# Substitutions in a minibinder against a *Sphingomonas* phosphotransferase

The target is a phosphotransferase from *Sphingomonas*.

Target sequence: MLTSALHGLSAGDYIKADRRRAVAVAQALAAFLQRLHAVPVDDCPFDSSVAAWLPVVRRLVAKGQIDVEDFDDEHAGWSAARVLAKVEALAGHARGRVVVHGDFSLGNVILGDDGTIAGCIDVGRLGVGDPYRDIFIGWRDLGGFGAEAQRAFLTALGIDELDETRRELHRALDELF

Starting binder sequence: MPLDDFDGASFFLGATDDPDDFVEALLERVEVRIGGDDYETALKWLRRLYEELPDFFAEPVRQ

Predicted structure:
């Protein structure tokens, strides 16, 4: 027997096994996010907003706990304090109140053999926040498989053009984790 | 008895078929910001999420 409740591959590994899957996976991820983001926020006790994360990341920066060598090319050579200042400057652009995964990377979504969502892992950042937290992370990770997958993801979400300021905000915030 | 299937979180969740026990075990592993509500509110909300979107949570391997 091969049981697969957490069997199957991360979405990233599923695409790596056959790159032709990238667009279909991008569409499945988008459909899943639409379902997650439609869950009522009423009575959710978890705050995963940018505002809620700011004191946490300020503390990490103050303690010297940011791995600046892992920064994306966009922030290559930046200090952690400079990235934090960017998050502070852009924080007011966060919008929306939906249930977010908080770390919606292709490594944290498990697909079954048929490419359907089997579940998410690493849910420590689950809470109410800006839907762009999930949209940015998913979109960024799909970039490793090409612009067509990224476009398919955005199209399935009903997004004509990524909001660049919110993308910049969430890129910078992600650097500080 | 269950064998070594997954990491510790999946292993513990796979040892119960009671949805309430599953949600309680999961709450102990979710490290999100609490918006000022108590543990009982968090548990109730996670139970509702599990009922509304069960494929959000990776389910343990069934025997």
């Amino acid at each position: 027997m091969l049981t697969s409740a957490l069997h199957g591959l991360s979405a990233g590994d599923y695409i790596k096994a056959d790159r032709r899957r990238a667009v279909a996976v991008a569409q499945a991820l988008a459909a899943f996010l639409q379902r997650l983001h439609a869950v009522p926020v009423d009575d959710c006790p978890f705050d995963s907003s940018v505002a809620a994360w700011l004191p946490v990341v300020r503390r990490l920066v103050a303690k010297g706990q940011i791995d600046v060598e892992d920064f994306d090319d966009e922030h290559a050579g930046w200090s952690a304090a400079r990235v934090l200042a960017k998050v502070e400057a852009l924080a007011g652009h966060a919008r929306g109140r939906v249930v977010v995964h908080g770390d919606f990377s292709l490594g944290n979504v498990i697909l079954g053999d048929d490419g359907t969502i089997a579940g998410c892992i690493d849910v420590g950042r689950l809470g109410v926040g800006d839907p762009y937290r999930d949209i940015f992370i998913g979109w960024r990770d799909l970039g490793g498989f090409g612009a067509e997958a990224q476009r398919a993801f955005l199209t399935a979400l009903g997004i004509d053009e990524l909001d660049e300021t919110r993308r910049e905000l969430h890129r910078a915030l992600d650097e500080l984790f | 008895m269950p064998l070594d299937d997954f990491d510790g979180a999946s292993f513990f969740l796979g040892a119960t078929d009671d949805p309430d026990d599953f949600v309680e075990a999961l709450l102990e592993r979710v490290e999100v910001r609490i918006g000022g509500d108590d543990y009982e509110t968090a548990l109730k909300w996670l139970r509702r999420l599990y009922e509304e979107l069960p494929d959000f949570f990776a389910e343990p391997v069934r025997q």

All structures and binding effects described here are computational predictions rather than measurements.

## Ala42→His, Trp45→Met and Phe56→Tyr

With Ala42→His, Trp45→Met and Phe56→Tyr, the binder is predicted to grip the target more loosely than the starting design, which remains the running best. Originally, Ala42 and Trp45 in the binder's second helix rest against target Phe46, while loop residue Phe56 lies among target Phe32, Leu36, Val123 and Leu126. The mutant cannot be placed reliably, and no single substitution can be blamed.

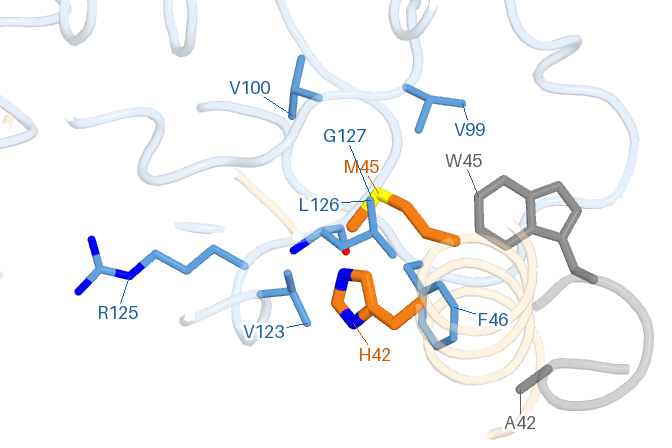
Trp45→Met and Ala42→His overlaid on the earlier pose near target Phe46 and Val99, with old side chains gray, new ones orange and target residues blue. The close-ups each come from a single predicted structure, whose polar contacts are dashed; only those that persist from model to model count as bonds in the text.

## Glu59→Asp

Relative to the running best, Glu59→Asp is expected to bind about the same and is not kept. The loop glutamate only grazes target Leu6 and Ala118, so shortening it appears to sacrifice little.

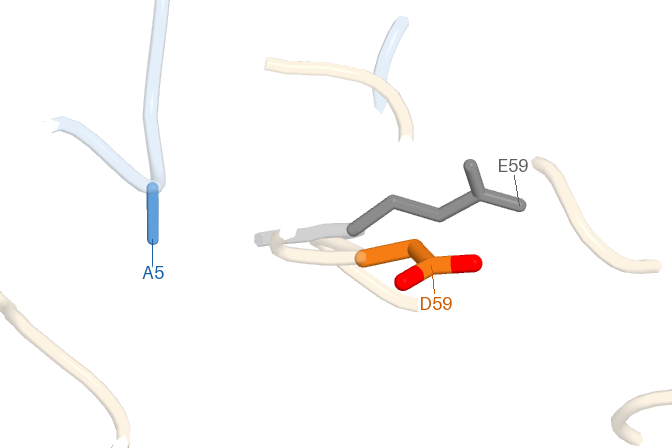
Glu59→Asp near target Ala5.

## Phe56→Gln

The modelled interface after Phe56→Gln is less stable, and the mutant is dropped. No dependable pose emerges, but a polar amide is presumably a poor replacement for an aromatic ring among the target's largely hydrophobic side chains.

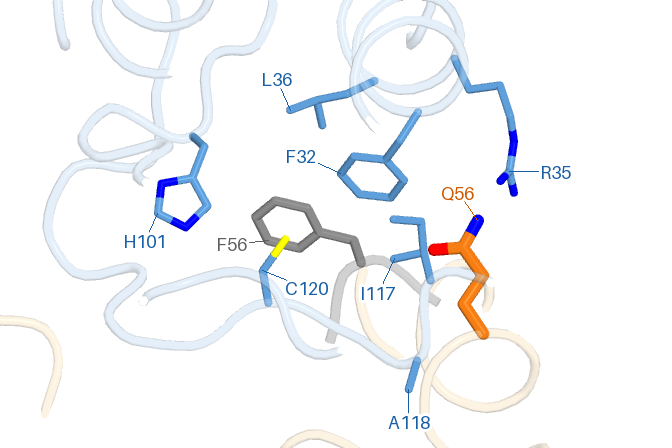
Phe56→Gln overlaid on the earlier pose near target Phe32, Leu36 and His101.

## Val32→Trp, Phe56→Leu and Arg62→His

For Val32→Trp, Phe56→Leu and Arg62→His, the prediction is essentially unchanged affinity, so the running best stands. Val32 in the binder's first helix touches target Phe46 and Arg125, while Arg62 in its second strand skims target Thr3. Leucine may preserve enough hydrophobic character at position 56, although the uncertain pose and accompanying substitutions leave this open.

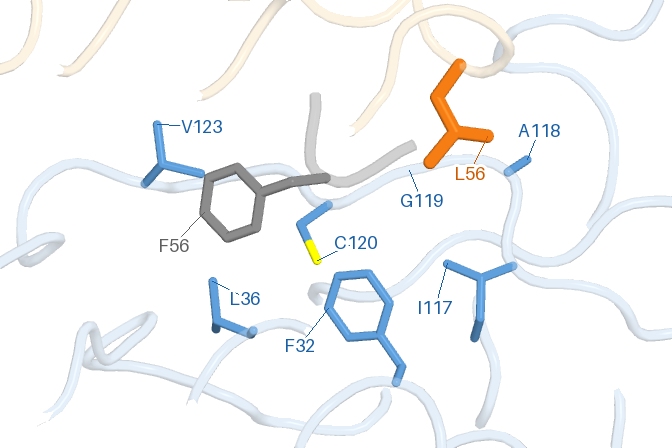
Phe56→Leu overlaid on the earlier pose near target Phe32, Leu36 and Val123.

## Thr41→Gln

The Thr41→Gln mutant is computed to bind more strongly and becomes the running best. Threonine in the second helix scarcely reaches target Asp43, whereas glutamine hydrogen-bonds to that residue's backbone. The longer polar side chain probably accounts for the gain.

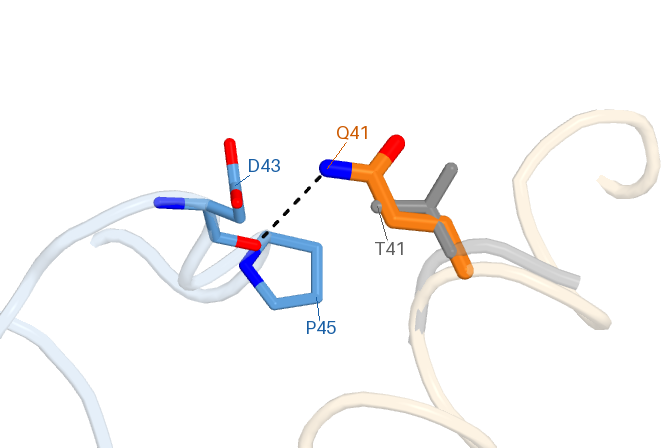
Thr41→Gln beside target Asp43 and Pro45.

## Phe6→Gln, Phe12→Ala and Val61→Leu

Once Phe6→Gln, Phe12→Ala and Val61→Leu are made, the predicted grip is about as tight as before, and none is retained. Binder Phe6, in a loop, only brushes target Leu2, and of the two strand residues, Phe12 has no lasting contact while Val61 touches target His7. The pose shifts and no replacement engages the target, suggesting that these contacts are dispensable here.

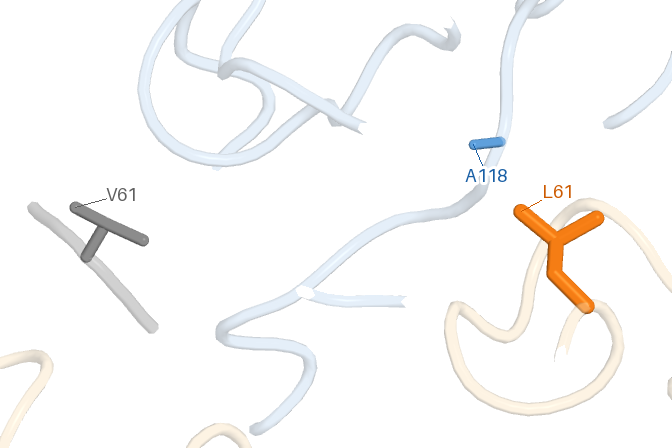
Val61→Leu near target Ala118, with the old binder overlaid on the new pose.

## Glu31→Leu, Leu49→Ile and Asp55→Pro

Compared with the running best, Glu31→Leu, Leu49→Ile and Asp55→Pro together are predicted to bind far worse and are discarded. Binder Glu31 (first helix) and Asp55 (loop) form salt bridges with target Arg125 and Arg35, respectively, and Leu49 (second helix) meets target Val39 and Leu126. Both charges disappear, and proline constrains a backbone that had hydrogen-bonded to target Gly119. Any of these changes could contribute, and the mutant has no reliable pose.

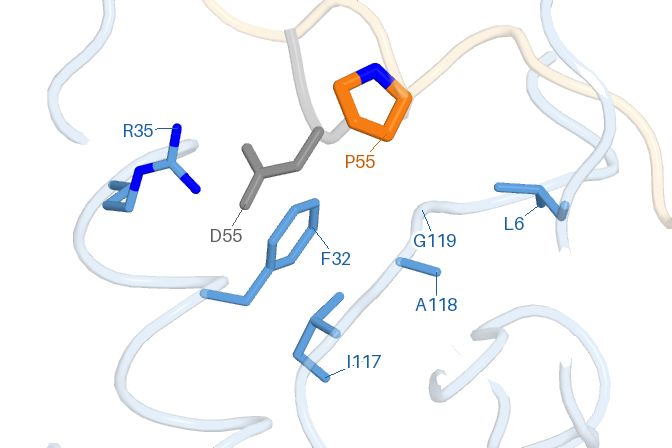
Asp55→Pro near target Arg35 and Gly119.

## Asp38→Glu

After Asp38→Glu, the modelled interface is about as stable as before, and aspartate stays. Neither acid holds a target contact from this second-helix position. The pose shifts and binder Gln41 gains contact with target Pro45, without evident benefit.

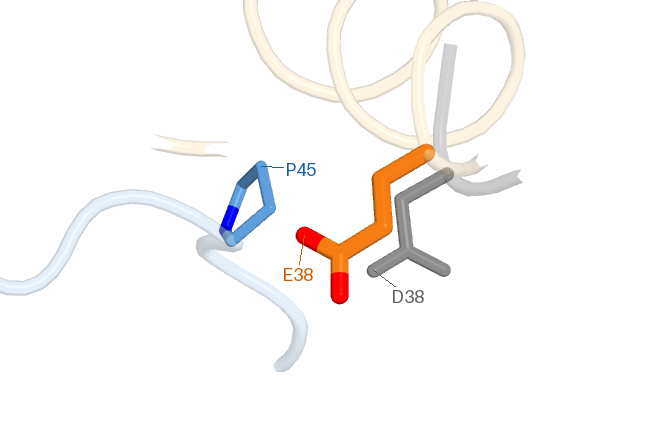
Asp38→Glu near target Pro45.

## Phe6→Pro

For Phe6→Pro, no appreciable change in affinity is predicted, and the running best stands. The loop gives up only a glancing contact with target Leu2, which may explain the tolerance.

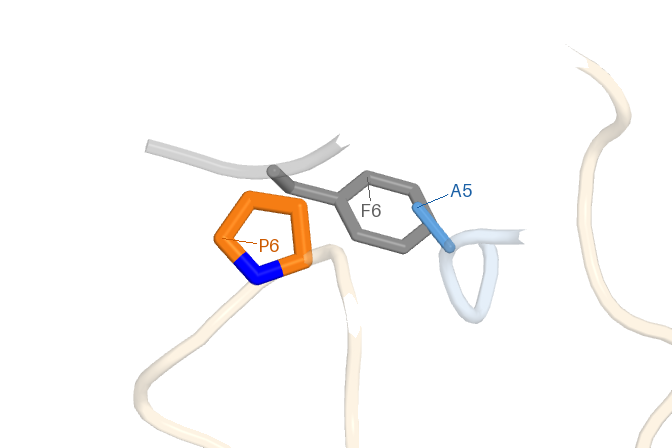
Phe6→Pro near target Ala5, with the old binder overlaid on the new pose.

## Phe12→Arg, Asp21→Ile and Arg29→Glu

The mutant carrying Phe12→Arg, Asp21→Ile and Arg29→Glu is computed to bind more strongly, and all three are carried forward. In the first helix, Arg29 hardly reaches target Gly124, but glutamate hydrogen-bonds to the backbone of target Val123 and Gly124 and lies against Val123. In the shifted pose, binder Val30 meets target Gly124, and binder Arg33 bonds to the backbone of target Asp47 and Leu126.

Binder positions 12 and 21 have no persistent contacts before or after. Glu29 offers the most visible explanation, since carboxylates suit backbone NH groups, but its contribution is not isolated.

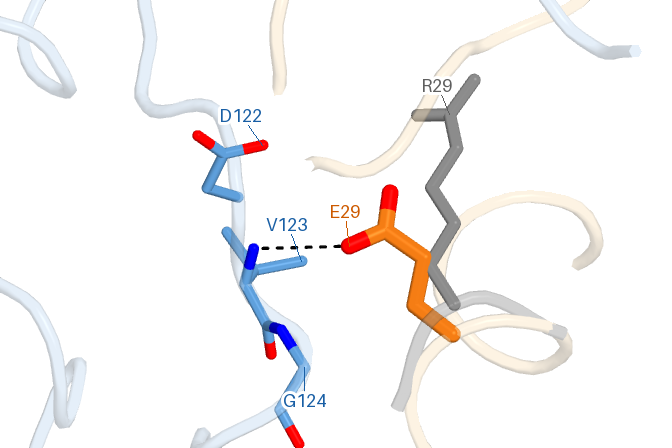
Arg29→Glu beside target Asp122, Val123 and Gly124.

## Glu28→Asp, Glu29→Thr and Asp55→Trp

With Glu28→Asp, Glu29→Thr and Asp55→Trp, the binder is expected to hold the target more loosely and is set aside. First-helix position 28 stays unengaged, while the shorter Thr29 loses glutamate's hydrogen bonds. Trp55 trades a salt bridge for packing against target Phe32, Arg35 and Leu36. The pose shifts and binder Arg33 also loses bonds to the target backbone, so the new contacts apparently fail to repay the polar losses.

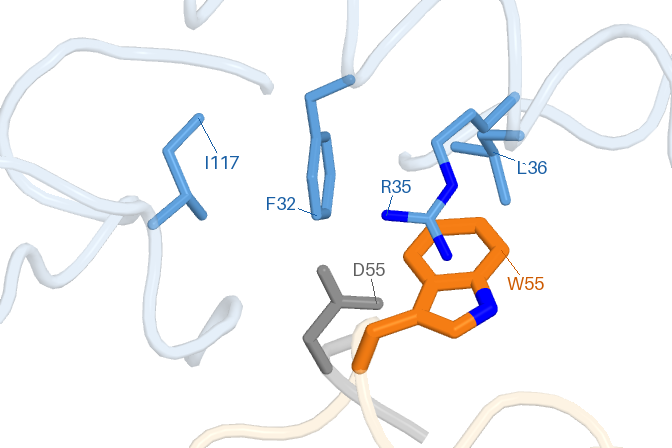
Asp55→Trp near target Phe32, Arg35 and Leu36.

## Arg12→Thr

Relative to the running best, Arg12→Thr is predicted to bind worse, so arginine stays. Neither residue makes a lasting target contact from the first strand. Binder Val61 loses touch with target Ala5, but the contacts do not clearly explain the result.

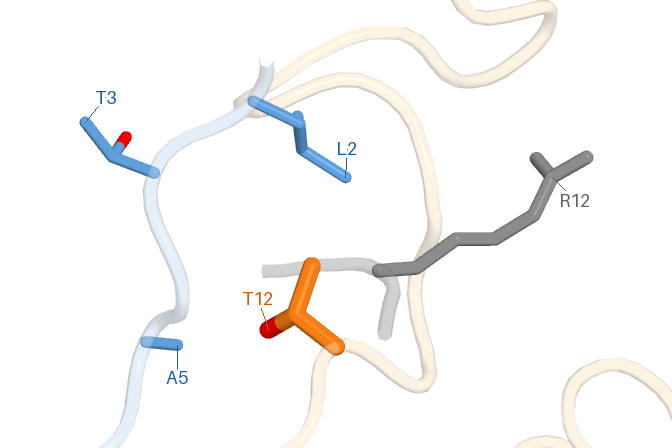
Arg12→Thr near target Leu2, Thr3 and Ala5.

## Asp55→Trp

The computed interface after Asp55→Trp alone is far less stable, and the mutant is rejected. It cannot be positioned with confidence, but losing the salt bridge to target Arg35 and adding bulk to the loop are both plausible causes. Why the earlier combination containing Trp55 suffers less is unexplained.

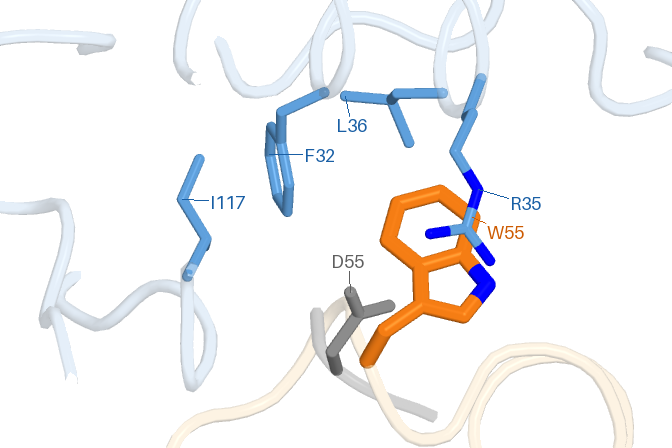
Asp55→Trp near target Arg35, Leu36 and Ile117.

## Phe56→Ile

For Phe56→Ile, the predicted outcome is a loss of affinity, and phenylalanine is retained. Isoleucine keeps the backbone hydrogen bond to target Cys120 and still touches target Phe32 and Leu36, but no longer reaches target His101, Val123 or Leu126. This smaller, β-branched side chain seems to fill the site incompletely, a cost that new contacts elsewhere do not offset.

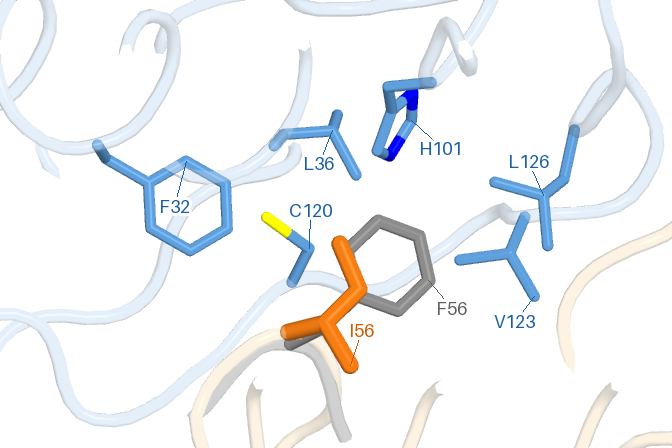
Phe56→Ile among target Phe32, Leu36, His101, Val123 and Leu126.

## Pro60→Ala

The Pro60→Ala mutant is modelled as binding more strongly and becomes the running best. Neither residue engages the target from the second strand. The pose shifts, however, bringing binder Leu3 against target Gly144, while binder Phe6 meets target Gly12 and hydrogen-bonds through its backbone to target Lys16. Removing proline's backbone constraint may indirectly help the binder's N-terminal loop settle.

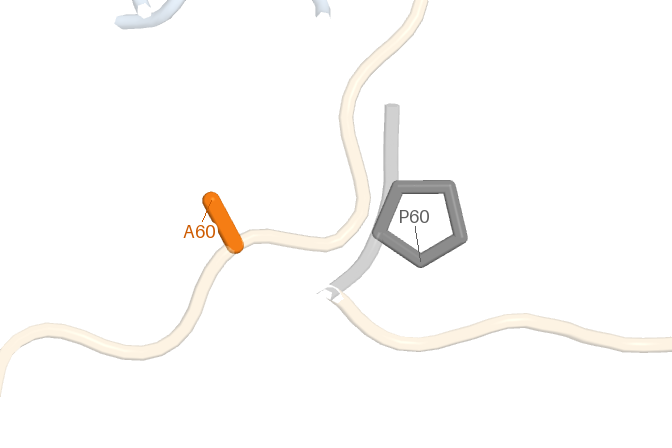
Pro60→Ala, with the old binder overlaid on the new pose and no target residue close enough to draw.

## Val30→Leu

Once Val30→Leu is made, the binder is predicted to grip more tightly, and the substitution is kept. Valine in the first helix contacts target Phe46 and Gly124. Leucine preserves both contacts and extends to target Leu126, which binder Leu26 ceases to touch. The longer side chain probably fits this hydrophobic patch better, and hydrogen bonds also appear from binder Glu29 and Arg33 to target Gly124 and Ser48, respectively.

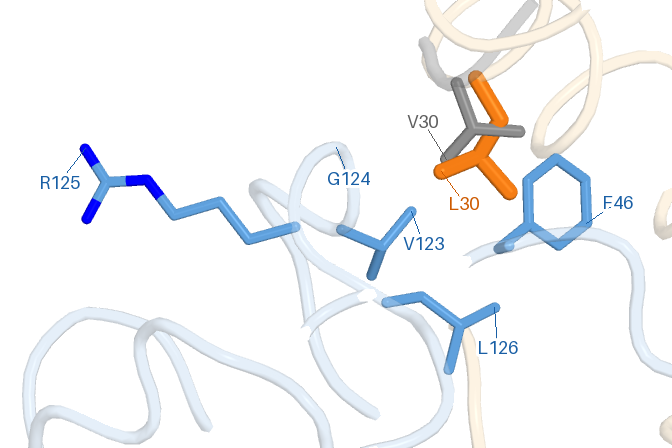
Val30→Leu beside target Phe46, Gly124 and Leu126.

## Glu29→Lys, Arg48→Asn and Ala58→Leu

Against the running best, Glu29→Lys, Arg48→Asn and Ala58→Leu are expected to bind far worse and are discarded. Lys29 removes a like-charge pairing with target Asp122 but forfeits the hydrogen bonds to target Val123 and Gly124. In the second helix, Asn48 loses arginine's salt bridge to target Asp43 and its bond to the backbone of target Asp42. Binder Arg33 loses hydrogen bonds too. Together these losses seem to outweigh the added packing of loop residue Leu58 against target Ile110 and Ala118.

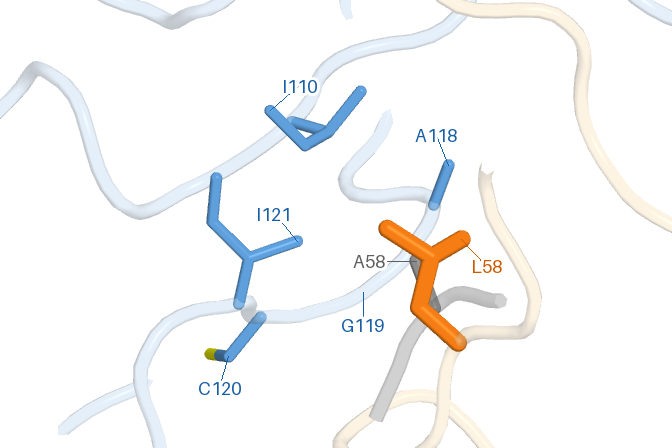
Ala58→Leu near target Ile110, Ala118 and Gly119.

## Phe56→Ile with Leu30 and Ala60 present

In this background, the modelled interface after Phe56→Ile is again less stable, and the running best stands. Isoleucine touches target Leu36 and Leu126 but misses target His101 and Val123, supporting the inference that shape matters alongside hydrophobicity.

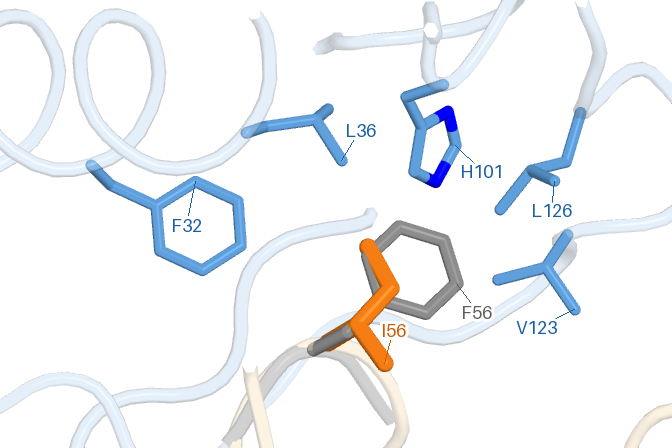
Phe56→Ile among target Leu36, His101, Val123 and Leu126.

## Phe57→Ala

For Phe57→Ala, the prediction is reduced affinity, and the substitution is not adopted. The loop phenylalanine leans on target Val123, whereas alanine merely skims target Gly119 and Cys120. Lost hydrophobic packing is the likely cause, despite contacts gained elsewhere.

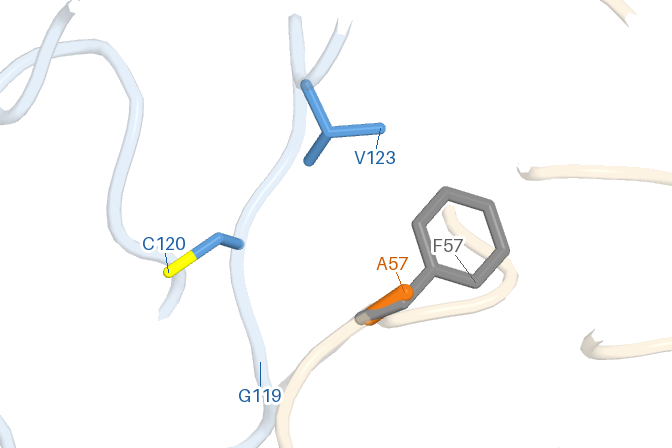
Phe57→Ala near target Gly119, Cys120 and Val123.

## The final design and what the predictions favor

The overall best carries Phe12→Arg, Asp21→Ile, Arg29→Glu, Val30→Leu, Thr41→Gln and Pro60→Ala. It is predicted to bind far better than the starting design, with a confidently modelled interface.

Final binder sequence: MPLDDFDGASFRLGATDDPDIFVEALLEELEVRIGGDDYEQALKWLRRLYEELPDFFAEAVRQ

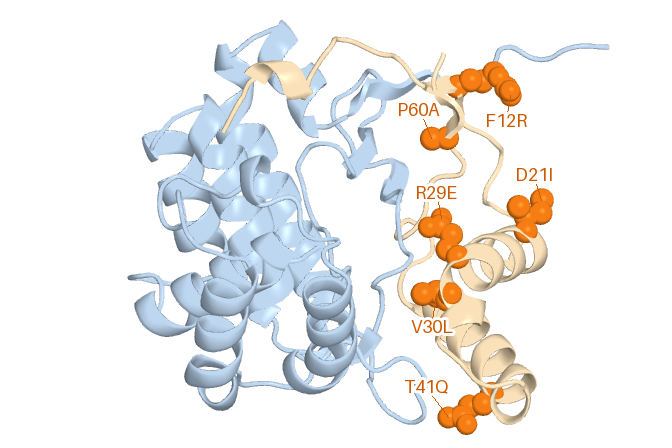
The final complex, with the target pale blue, the binder pale orange and side chains that differ from the start as orange spheres.

The predictions favor hydrophobic coverage of two neighboring target regions. Binder Leu30, Ile34, Ala42, Trp45 and Leu46 gather around target Phe46, with leucine preferred over valine at position 30. Binder Leu53, Phe56 and Phe57 cover the surface around target Leu36 and Val123. Phenylalanine suits positions 56 and 57, although Leu56 is tolerated in one combination. Binder Phe6, Phe11 and Leu13 extend the interface along the target's N-terminal segment.

Around this packing, the predictions favor polar side chains that reach the target backbone, as binder Glu29, Arg33 and Gln41 do. They also favor complementary charges, with binder Arg48 facing target Asp43 and binder Asp55 facing target Arg35. For less direct reasons, arginine is preferred over threonine at binder position 12, and alanine over proline at 60. The binder changes to avoid are glutamine or isoleucine at 56, alanine at 57, tryptophan at 55, and combinations that surrender hydrogen bonds and salt bridges for extra hydrophobic bulk.